The surface this nanobody covers is a mostly helical patch near the N-terminus of an ankyrin-repeat (ANK_REP_REGION) domain-containing protein from Caenorhabditis. Every structure here, and every gain, loss or tie, is computed rather than measured.

Target: MPAAAEEKATAMLLQCIENGRVDILCSILSQMKNKADFHEQVDVICCSEGTLLHIAVTLDSTDTVSALLANGVNACVQNNEGKTAFQCCKSDAVRNAFVQEVLRAITMSK

Starting nanobody: QVQLQESGGGLVQAGGSLRLSCAASGSVTSSWPMGWYRQAPGKQREFVAISFGGKTHYAGSVKGRFTISRDNAKNTVYLQMNSLEPEDTAVYYCNVFNRRDDYWGQGTQVTVSA

Predicted complex (target, then binder):
Amino acid sequence: MPAAAEEKATAMLLQCIENGRVDILCSILSQMKNKADFHEQVDVICCSEGTLLHIAVTLDSTDTVSALLANGVNACVQNNEGKTAFQCCKSDAVRNAFVQEVLRAITMSK
Amino acid sequence: QVQLQESGGGLVQAGGSLRLSCAASGSVTSSWPMGWYRQAPGKQREFVAISFGGKTHYAGSVKGRFTISRDNAKNTVYLQMNSLEPEDTAVYYCNVFNRRDDYWGQGTQVTVSA
């Protein structure tokens, strides 16, 4: 059955990630995160790498990883190999982006 | 290989309206995001609006005043700018991209006088 609803934002977000358009990515995410279907659109397995966050990690893009995490993307989703995006990190810079976001979330709890 | 041609810029008084057009030629398809950025003197280029897959998205500063629309038959995107303010003064750039490529127009000047 083809999708009958609005085209999911996943494809647009993926294009932003692959093209390094962090400004558009953040703008879209900030408007999506109050919607009921936010996680259904941003936390799905959407390619062989896994979720959008897995793709950002594969591209080794610190800015993209930070933007996704800061906007409430679920870091605990496992890809088809059973790995979280953090477990797929290749560089210390990207690993540090996860650490900094955890620290930010703890210090900014309301 | 994509070429973008902006038009519709000009001088307008505050509270006025302008409609920008951007015609794309070459291998652009309706699935490619098309949109608008702007750059005021001495500032970084900033996102304004984008159209993709029947969806639109706006920067907060223009939401409610600007409307992006798209005519896929003409490969043309429009920006209707209402309730213009002096802070909207900038060069407006058309942008289209896909996974591999990123294309920009040469820009059209919008000047909003008090």
């Amino acid at each position: 059955m083809p999708a009958a609803a609005e085209e999911k934002a996943t494809a647009m977000l993926l294009q932003c990630i692959e093209n390094g358009r962090v400004d558009i990515l953040c703008s879209i995410l900030s408007q999506m995160k109050n919607k009921a279907d936010f996680h259904e659109q941003v936390d799905v397995i959407c390619c062989s790498e896994g979720t959008l966050l897995h793709i950002a990690v594969t591209l080794d893009s610190t800015d993209t990883v930070s933007a996704l995490l800061a906007n409430g993307v679920n870091a605990c989703v496992q890809n088809n190999e059973g790995k979280t995006a953090f477990q797929c990190c290749k560089s210390d810079a990207v690993r540090n982006a996860f650490v900094q976001e955890v620290l930010r979330a703890i210090t900014m709890s309301k | 290989q994509v070429q973008l041609q902006e038009s519709g810029g000009g001088l307008v008084q505050a509270g006025g309206s302008l409609r920008l057009s951007c015609a794309a030629s070459g291998s652009v398809t309706s699935s490619w995001p098309m949109g608008w950025y702007r750059q005021a003197p001495g500032k970084q280029r900033e996102f304004v609006a984008i159209s993709f897959g029947g969806k639109t998205h706006y920067a907060g500063s223009v939401k409610g005043r600007f409307t992006i629309s798209r005519d896929n038959a003409k490969n043309t995107v429009y920006l209707q700018m209402n309730s213009l303010e002096p802070e909207d003064t900038a060069v407006y750039y058309c942008n289209v991209f896909n996974r591999r490529d990123d294309y920009w127009g040469q820009g059209t000047q919008v000047t909003v006088s008090a």

Numbering is sequential along each chain, not by an antibody scheme. Mutations are always in the binder, and the parent sequence is the best design so far.

## Mutant 1

Problem: Framework aside, I50 and F52 in CDR2 pack against target I24 and A11/M12 respectively, and F97 in CDR3 against target Q15, N19 and R21. What do I50Q, F52Y and F97L do together?

Solution: They are expected to reduce affinity greatly. No reliable pose emerges, and disturbing three packing residues at once leaves the cause open.

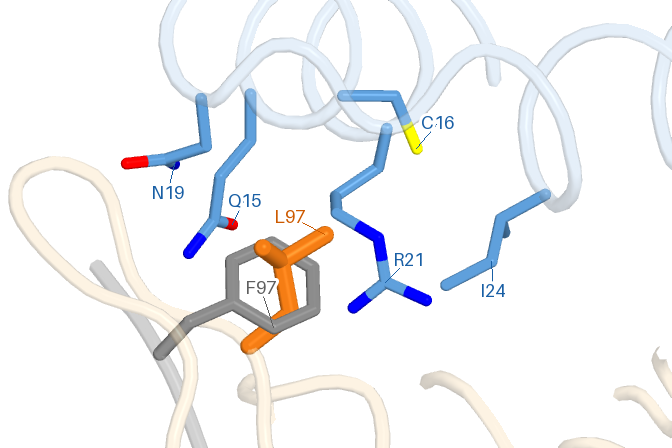
F97L beside target Q15, C16, N19, R21 and I24, with the old side chain gray, the new orange and the target blue. Only one of the repeated predictions is pictured each time, with dashes for its possible hydrogen bonds; only those that persist from model to model count as bonds in the text.

## Mutant 2

Problem: In CDR2, G53 has no stable contact, and Y58's backbone hydrogen-bonds to target Q31. CDR3's R99 forms a salt bridge with target E18. How do G53L, Y58P and R99Y fare?

Solution: This mutant is less likely to bind, by the model, and its placement is uncertain. Proline lacks a backbone NH and tyrosine lacks arginine's charge; either could matter.

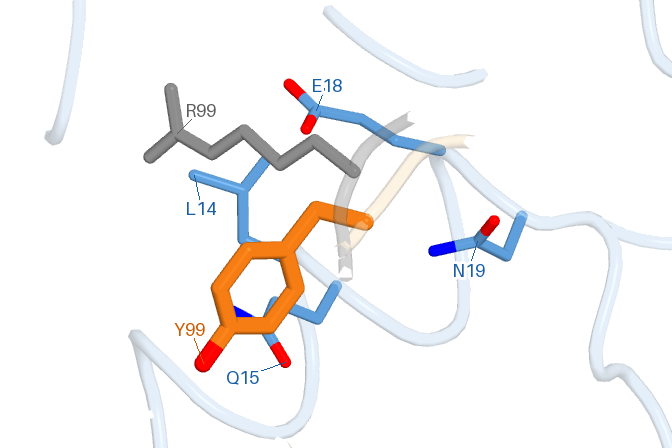
R99Y, overlaid on the parent's pose, near target L14, Q15, E18 and N19.

## Mutant 3

Problem: CDR1's S31 grazes target Q15, and CDR3's D102 makes a salt bridge with target R21. What follows from S31A and D102L?

Solution: Predicted affinity falls sharply, with no dependable pose. Leucine cannot pair with arginine's charge, making it the likelier cause.

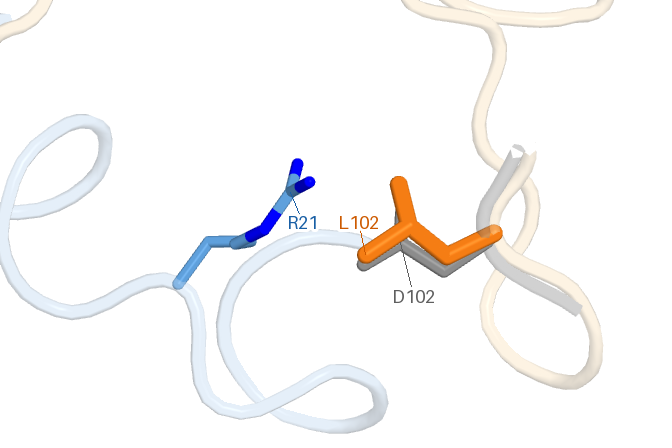
D102L, overlaid on the parent's pose, near target R21.

## Mutant 4

Problem: G54 in CDR2 makes no lasting contact with the target. Does G54T matter?

Solution: It is expected to enhance affinity greatly and enters the parent sequence. T54 makes no lasting contact either. Binder F52 trades target A11 for I28, and CDR3 loses contacts with target Q15 and N19. These shifts do not explain the gain; perhaps replacing glycine steadies the loop.

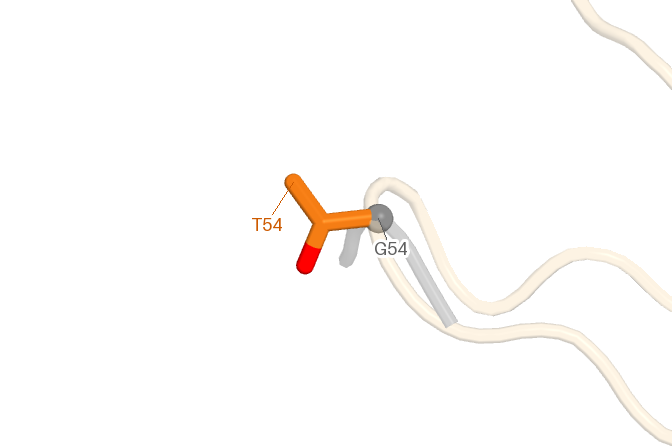
G54T, with the old binder overlaid on the new pose and no target residue close enough to draw.

## Mutant 5

Problem: F52 now rests against target M12, Q15, C16 and I28, while D102 pairs with target R21. What about F52L with D102Y?

Solution: The model finds binding much less likely and settles on no clear pose. Removing the salt bridge is again suspect, though the smaller leucine may contribute.

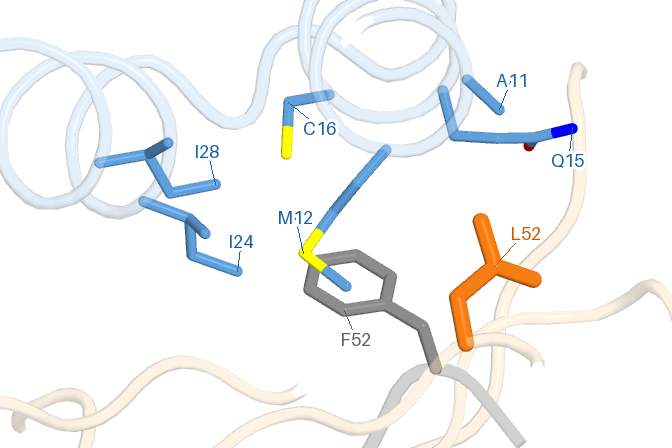
F52L among target A11, M12, Q15, C16, I24 and I28.

## Mutant 6

Problem: CDR2's K55 lies against target K8 and M12, and F97 against target N19, R21 and I24. How do K55W and F97Y compare?

Solution: The pair is expected to reduce affinity. W55 adds target I28, but binder F52 loses it, and Y97 loses target I24. The added hydroxyl may suit that partly hydrophobic spot poorly, though neither mutation is tested alone.

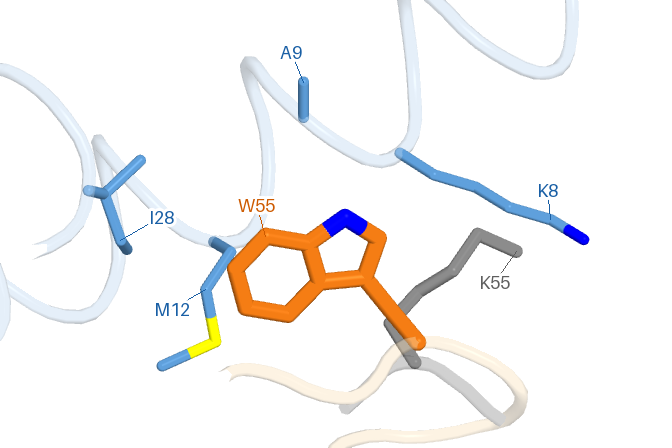
K55W near target K8, A9, M12 and I28.

## Mutant 7

Problem: In CDR2, K55 contacts target K8 and M12, T56 brushes M12, and Y58's backbone bonds to target Q31. What do K55F, T56R and Y58N bring?

Solution: Binding becomes more likely, by the model, and all three are carried forward. F55 covers target K8, A9, M12 and I28, R56 has no stable partner, and N58 keeps the backbone bond. Binder P33 and I50 also reach target M12, although hydrogen bonds to target I28 and Q31 disappear elsewhere. Burying M12 and removing a positive charge beside target K8 plausibly help, but the credit is shared.

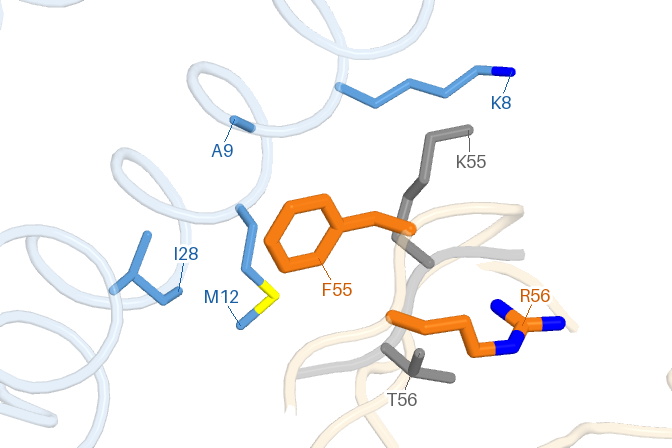
K55F and T56R with target K8, A9, M12 and I28.

## Mutant 8

Problem: I50 sits on target M12 and I24, while CDR2's A59 skims target S27 and Q31. What is the effect of I50M and A59R?

Solution: Expected affinity drops. Both new residues keep the same partners, so the contacts leave the loss unexplained.

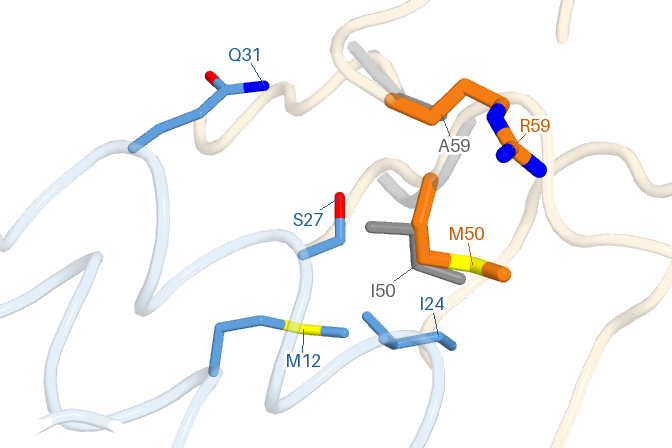
I50M and A59R near target M12, I24, S27 and Q31.

## Mutant 9

Problem: F55 covers target K8, A9, M12 and I28; F97 touches target N19, R21 and I24; and R99 bonds to target E18 and N19. What happens with F55W, F97P and R99K?

Solution: A large reduction in affinity is predicted, and no trustworthy pose remains. Proline could distort CDR3, or tryptophan could be too bulky.

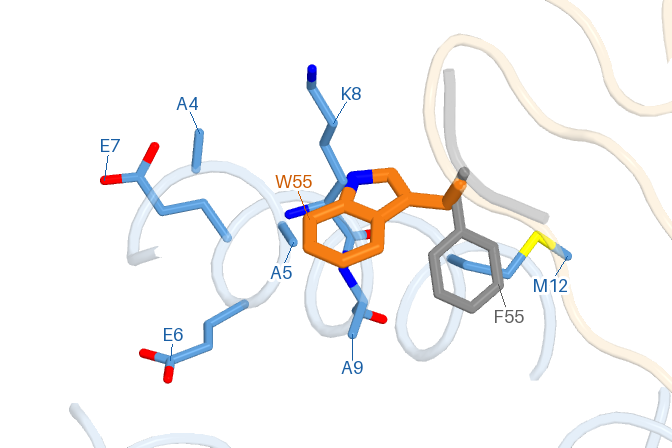
F55W, overlaid on the parent's pose, near target A4 through A9 and M12.

## Mutant 10

Problem: In the current parent, T54 packs against target K8 and hydrogen-bonds to it. What does T54S change?

Solution: Predicted affinity is essentially unchanged, and the parent keeps threonine. S54 only grazes K8, suggesting that the bond is dispensable and that this position acts through loop shape.

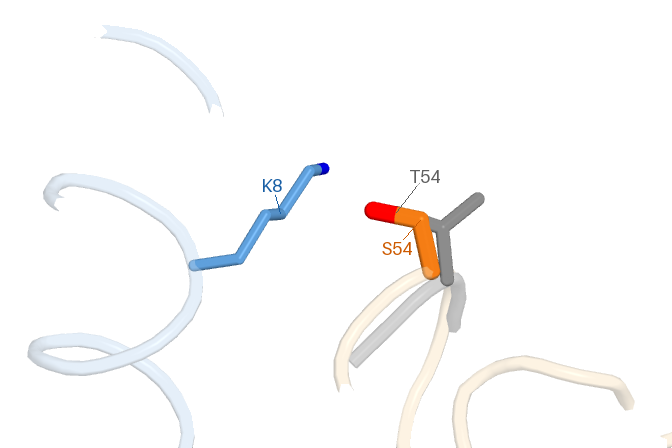
T54S beside target K8.

## Mutant 11

Problem: D102 still forms its salt bridge with target R21. How does D102V fare alone?

Solution: It is far less likely to bind, by the model, and has no reliable pose. This isolates position 102: as with leucine and tyrosine, the missing negative charge is the probable reason.

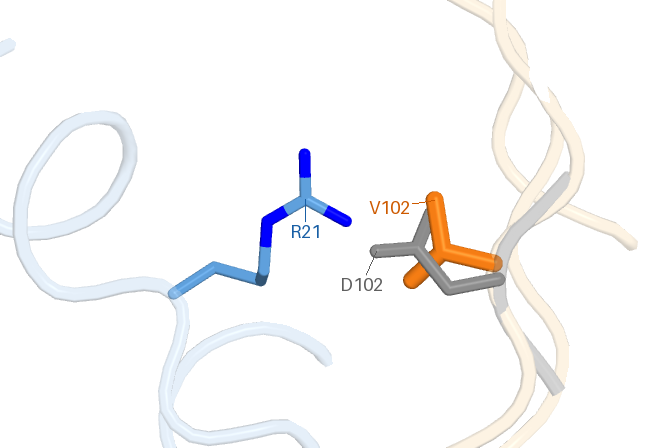
D102V, overlaid on the parent's pose, near target R21.

## Mutant 12

Problem: F55 lies on the patch around target M12, F97 touches target N19, R21 and I24, and D102 pairs with R21. What do F55L, F97Y and D102S yield?

Solution: The set is expected to reduce affinity steeply, and its pose is uncertain. Serine is polar but uncharged, so the missing salt bridge could suffice as an explanation.

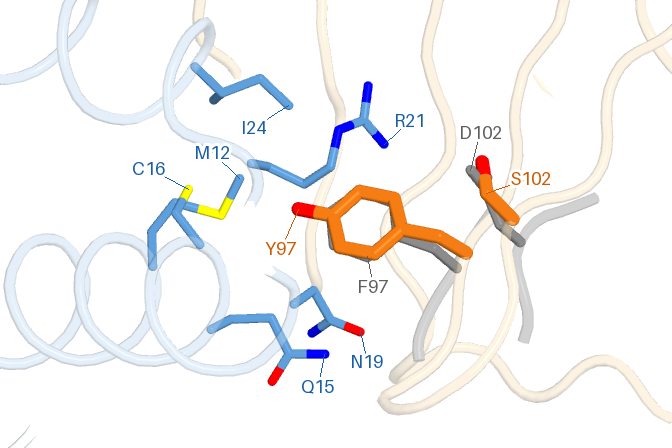
F97Y and D102S near target M12, Q15, C16, N19, R21 and I24.

## Mutant 13

Problem: F52 now packs against target A11, M12 and Q15, and A59 skims target S27 and Q31. What comes of F52N and A59H?

Solution: Together they are expected to enhance affinity, and both join the parent sequence. N52 keeps M12 and hydrogen-bonds to Q15, while H59 stays peripheral. Binder S31 gains a backbone bond to target Q15, and F55 and R56 reach target E7, though T54 and R99 each lose a hydrogen bond. Pairing amide with amide may suit Q15, but N52 is not tested alone.

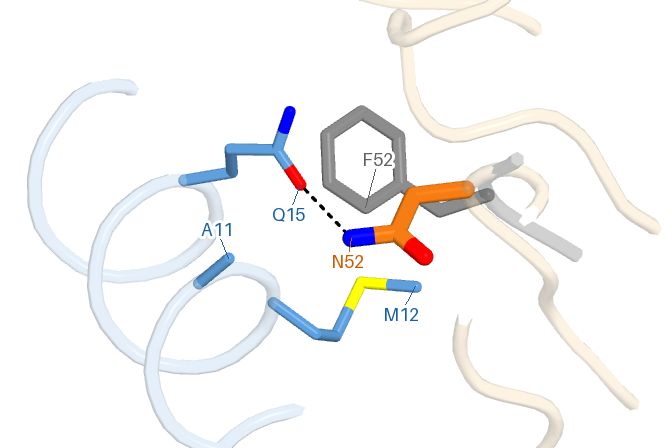
F52N with target A11, M12 and Q15.

## Mutant 14

Problem: N52 touches target M12 and bonds to Q15, while H59 brushes target S27 and Q31. Where do N52I and H59A lead?

Solution: Binding is much less likely, by the model. I52 touches M12 and Q15 without a hydrogen bond, and A59 remains marginal. Binder S31 loses its bond to Q15, and F55 slips off target E7 and K8. Since an earlier parent tolerated A59, isoleucine is the likelier cause.

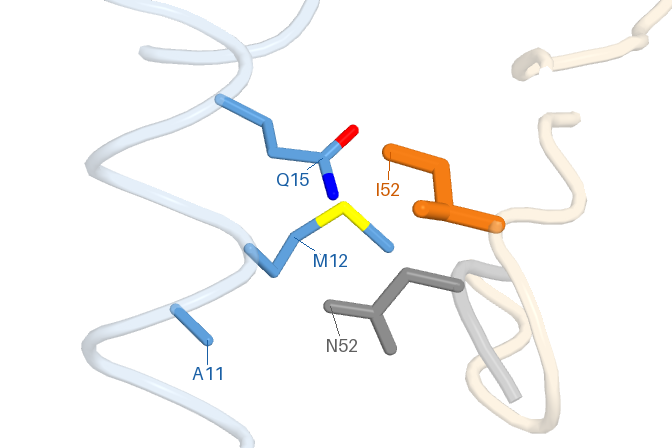
N52I with target A11, M12 and Q15.

## Mutant 15

Problem: CDR3's N95 hydrogen-bonds to target R21, and F97 lies against target C16, N19, R21 and I24. What is predicted for N95D and F97D?

Solution: Expected affinity falls heavily. Both aspartates form salt bridges with R21, but position 97 loses C16 and I24, and framework Y37 lets go of target D23. Extra charge apparently cannot replace the ring's packing, and the acids may repel D23.

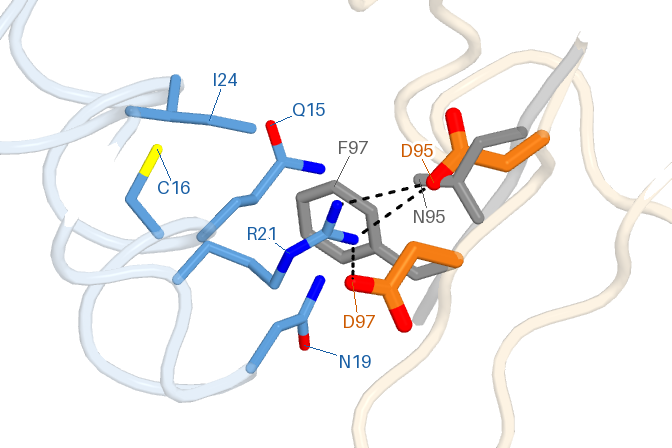
N95D and F97D near target Q15, C16, N19, R21 and I24.

## Mutant 16

Problem: CDR1's P33 rests on target M12 and Q15, and N52 touches M12 and bonds to Q15. How do P33T and N52T perform?

Solution: The model makes this mutant far less likely to bind. T33 hydrogen-bonds to Q15 but leaves M12, while T52 packs against target A11 and M12 without bonding to Q15. Binder R56 loses its backbone bond and salt bridge to target E7. Threonine may be too short to do asparagine's job.

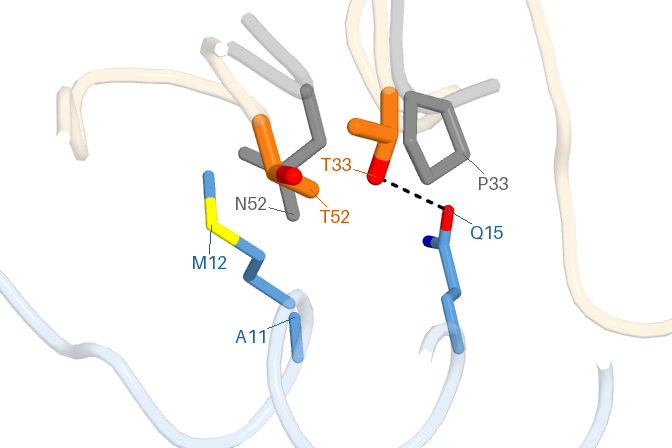
P33T and N52T near target A11, M12 and Q15.

## Mutant 17

Problem: P33 contacts target M12 and Q15, and N95 bonds to target R21. What results from P33T with N95Y?

Solution: They are expected to reduce affinity. T33 keeps M12 and bonds to Q15, while N52 loses its own bond there and R56 its salt bridge to target E7. Y95 merely packs against R21, which binder F97 no longer touches. Both newcomers may displace useful neighbors.

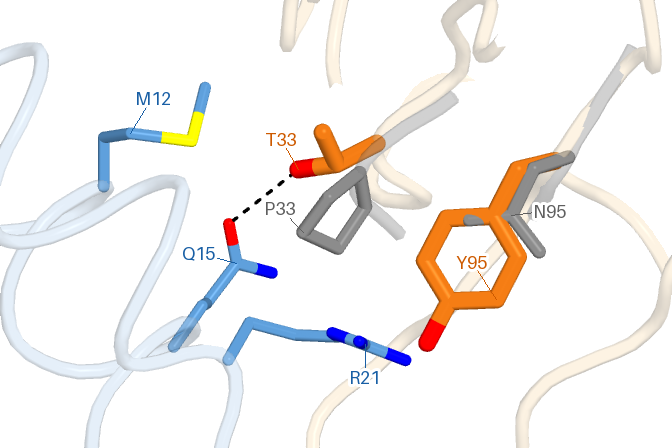
P33T and N95Y near target M12, Q15 and R21.

## What the target wants

The best design is mutant 13, carrying F52N, G54T, K55F, T56R, Y58N and A59H, all in CDR2. Its interface is confidently modelled, and it is expected to bind far better than the start.

Final nanobody: QVQLQESGGGLVQAGGSLRLSCAASGSVTSSWPMGWYRQAPGKQREFVAISNGTFRHNHGSVKGRFTISRDNAKNTVYLQMNSLEPEDTAVYYCNVFNRRDDYWGQGTQVTVSA

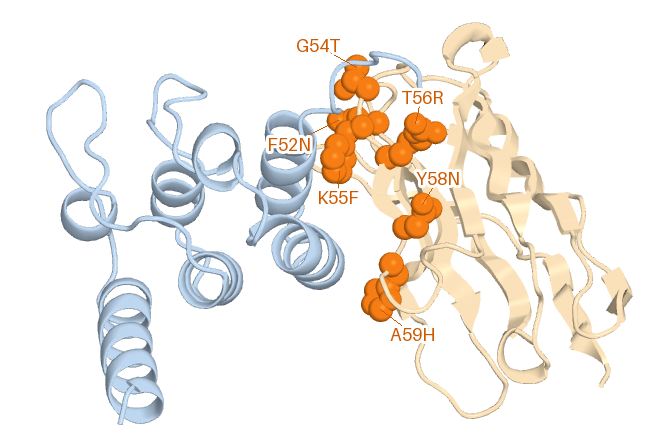
The final complex, with the target pale blue, the binder pale orange and the mutated side chains as orange spheres.

The predictions favor an acidic residue at binder position 102, facing target R21, and threonine or serine over glycine at 54. These rest on single mutations.

Combined mutations suggest the rest. The model favors hydrophobic cover for target M12, I24 and I28 from binder P33, I50, F55 and F97, and asparagines at 52 and 95 to bond with target Q15 and R21. Binder R56 pairs with target E7. The unmutated Y37, F47 and H57 hold the stretch from target D23 to Q31, though their importance is untested.

The predictions weigh against neutralizing D102, replacing F97, putting isoleucine or threonine at 52, or trading packing for extra salt bridges to target R21.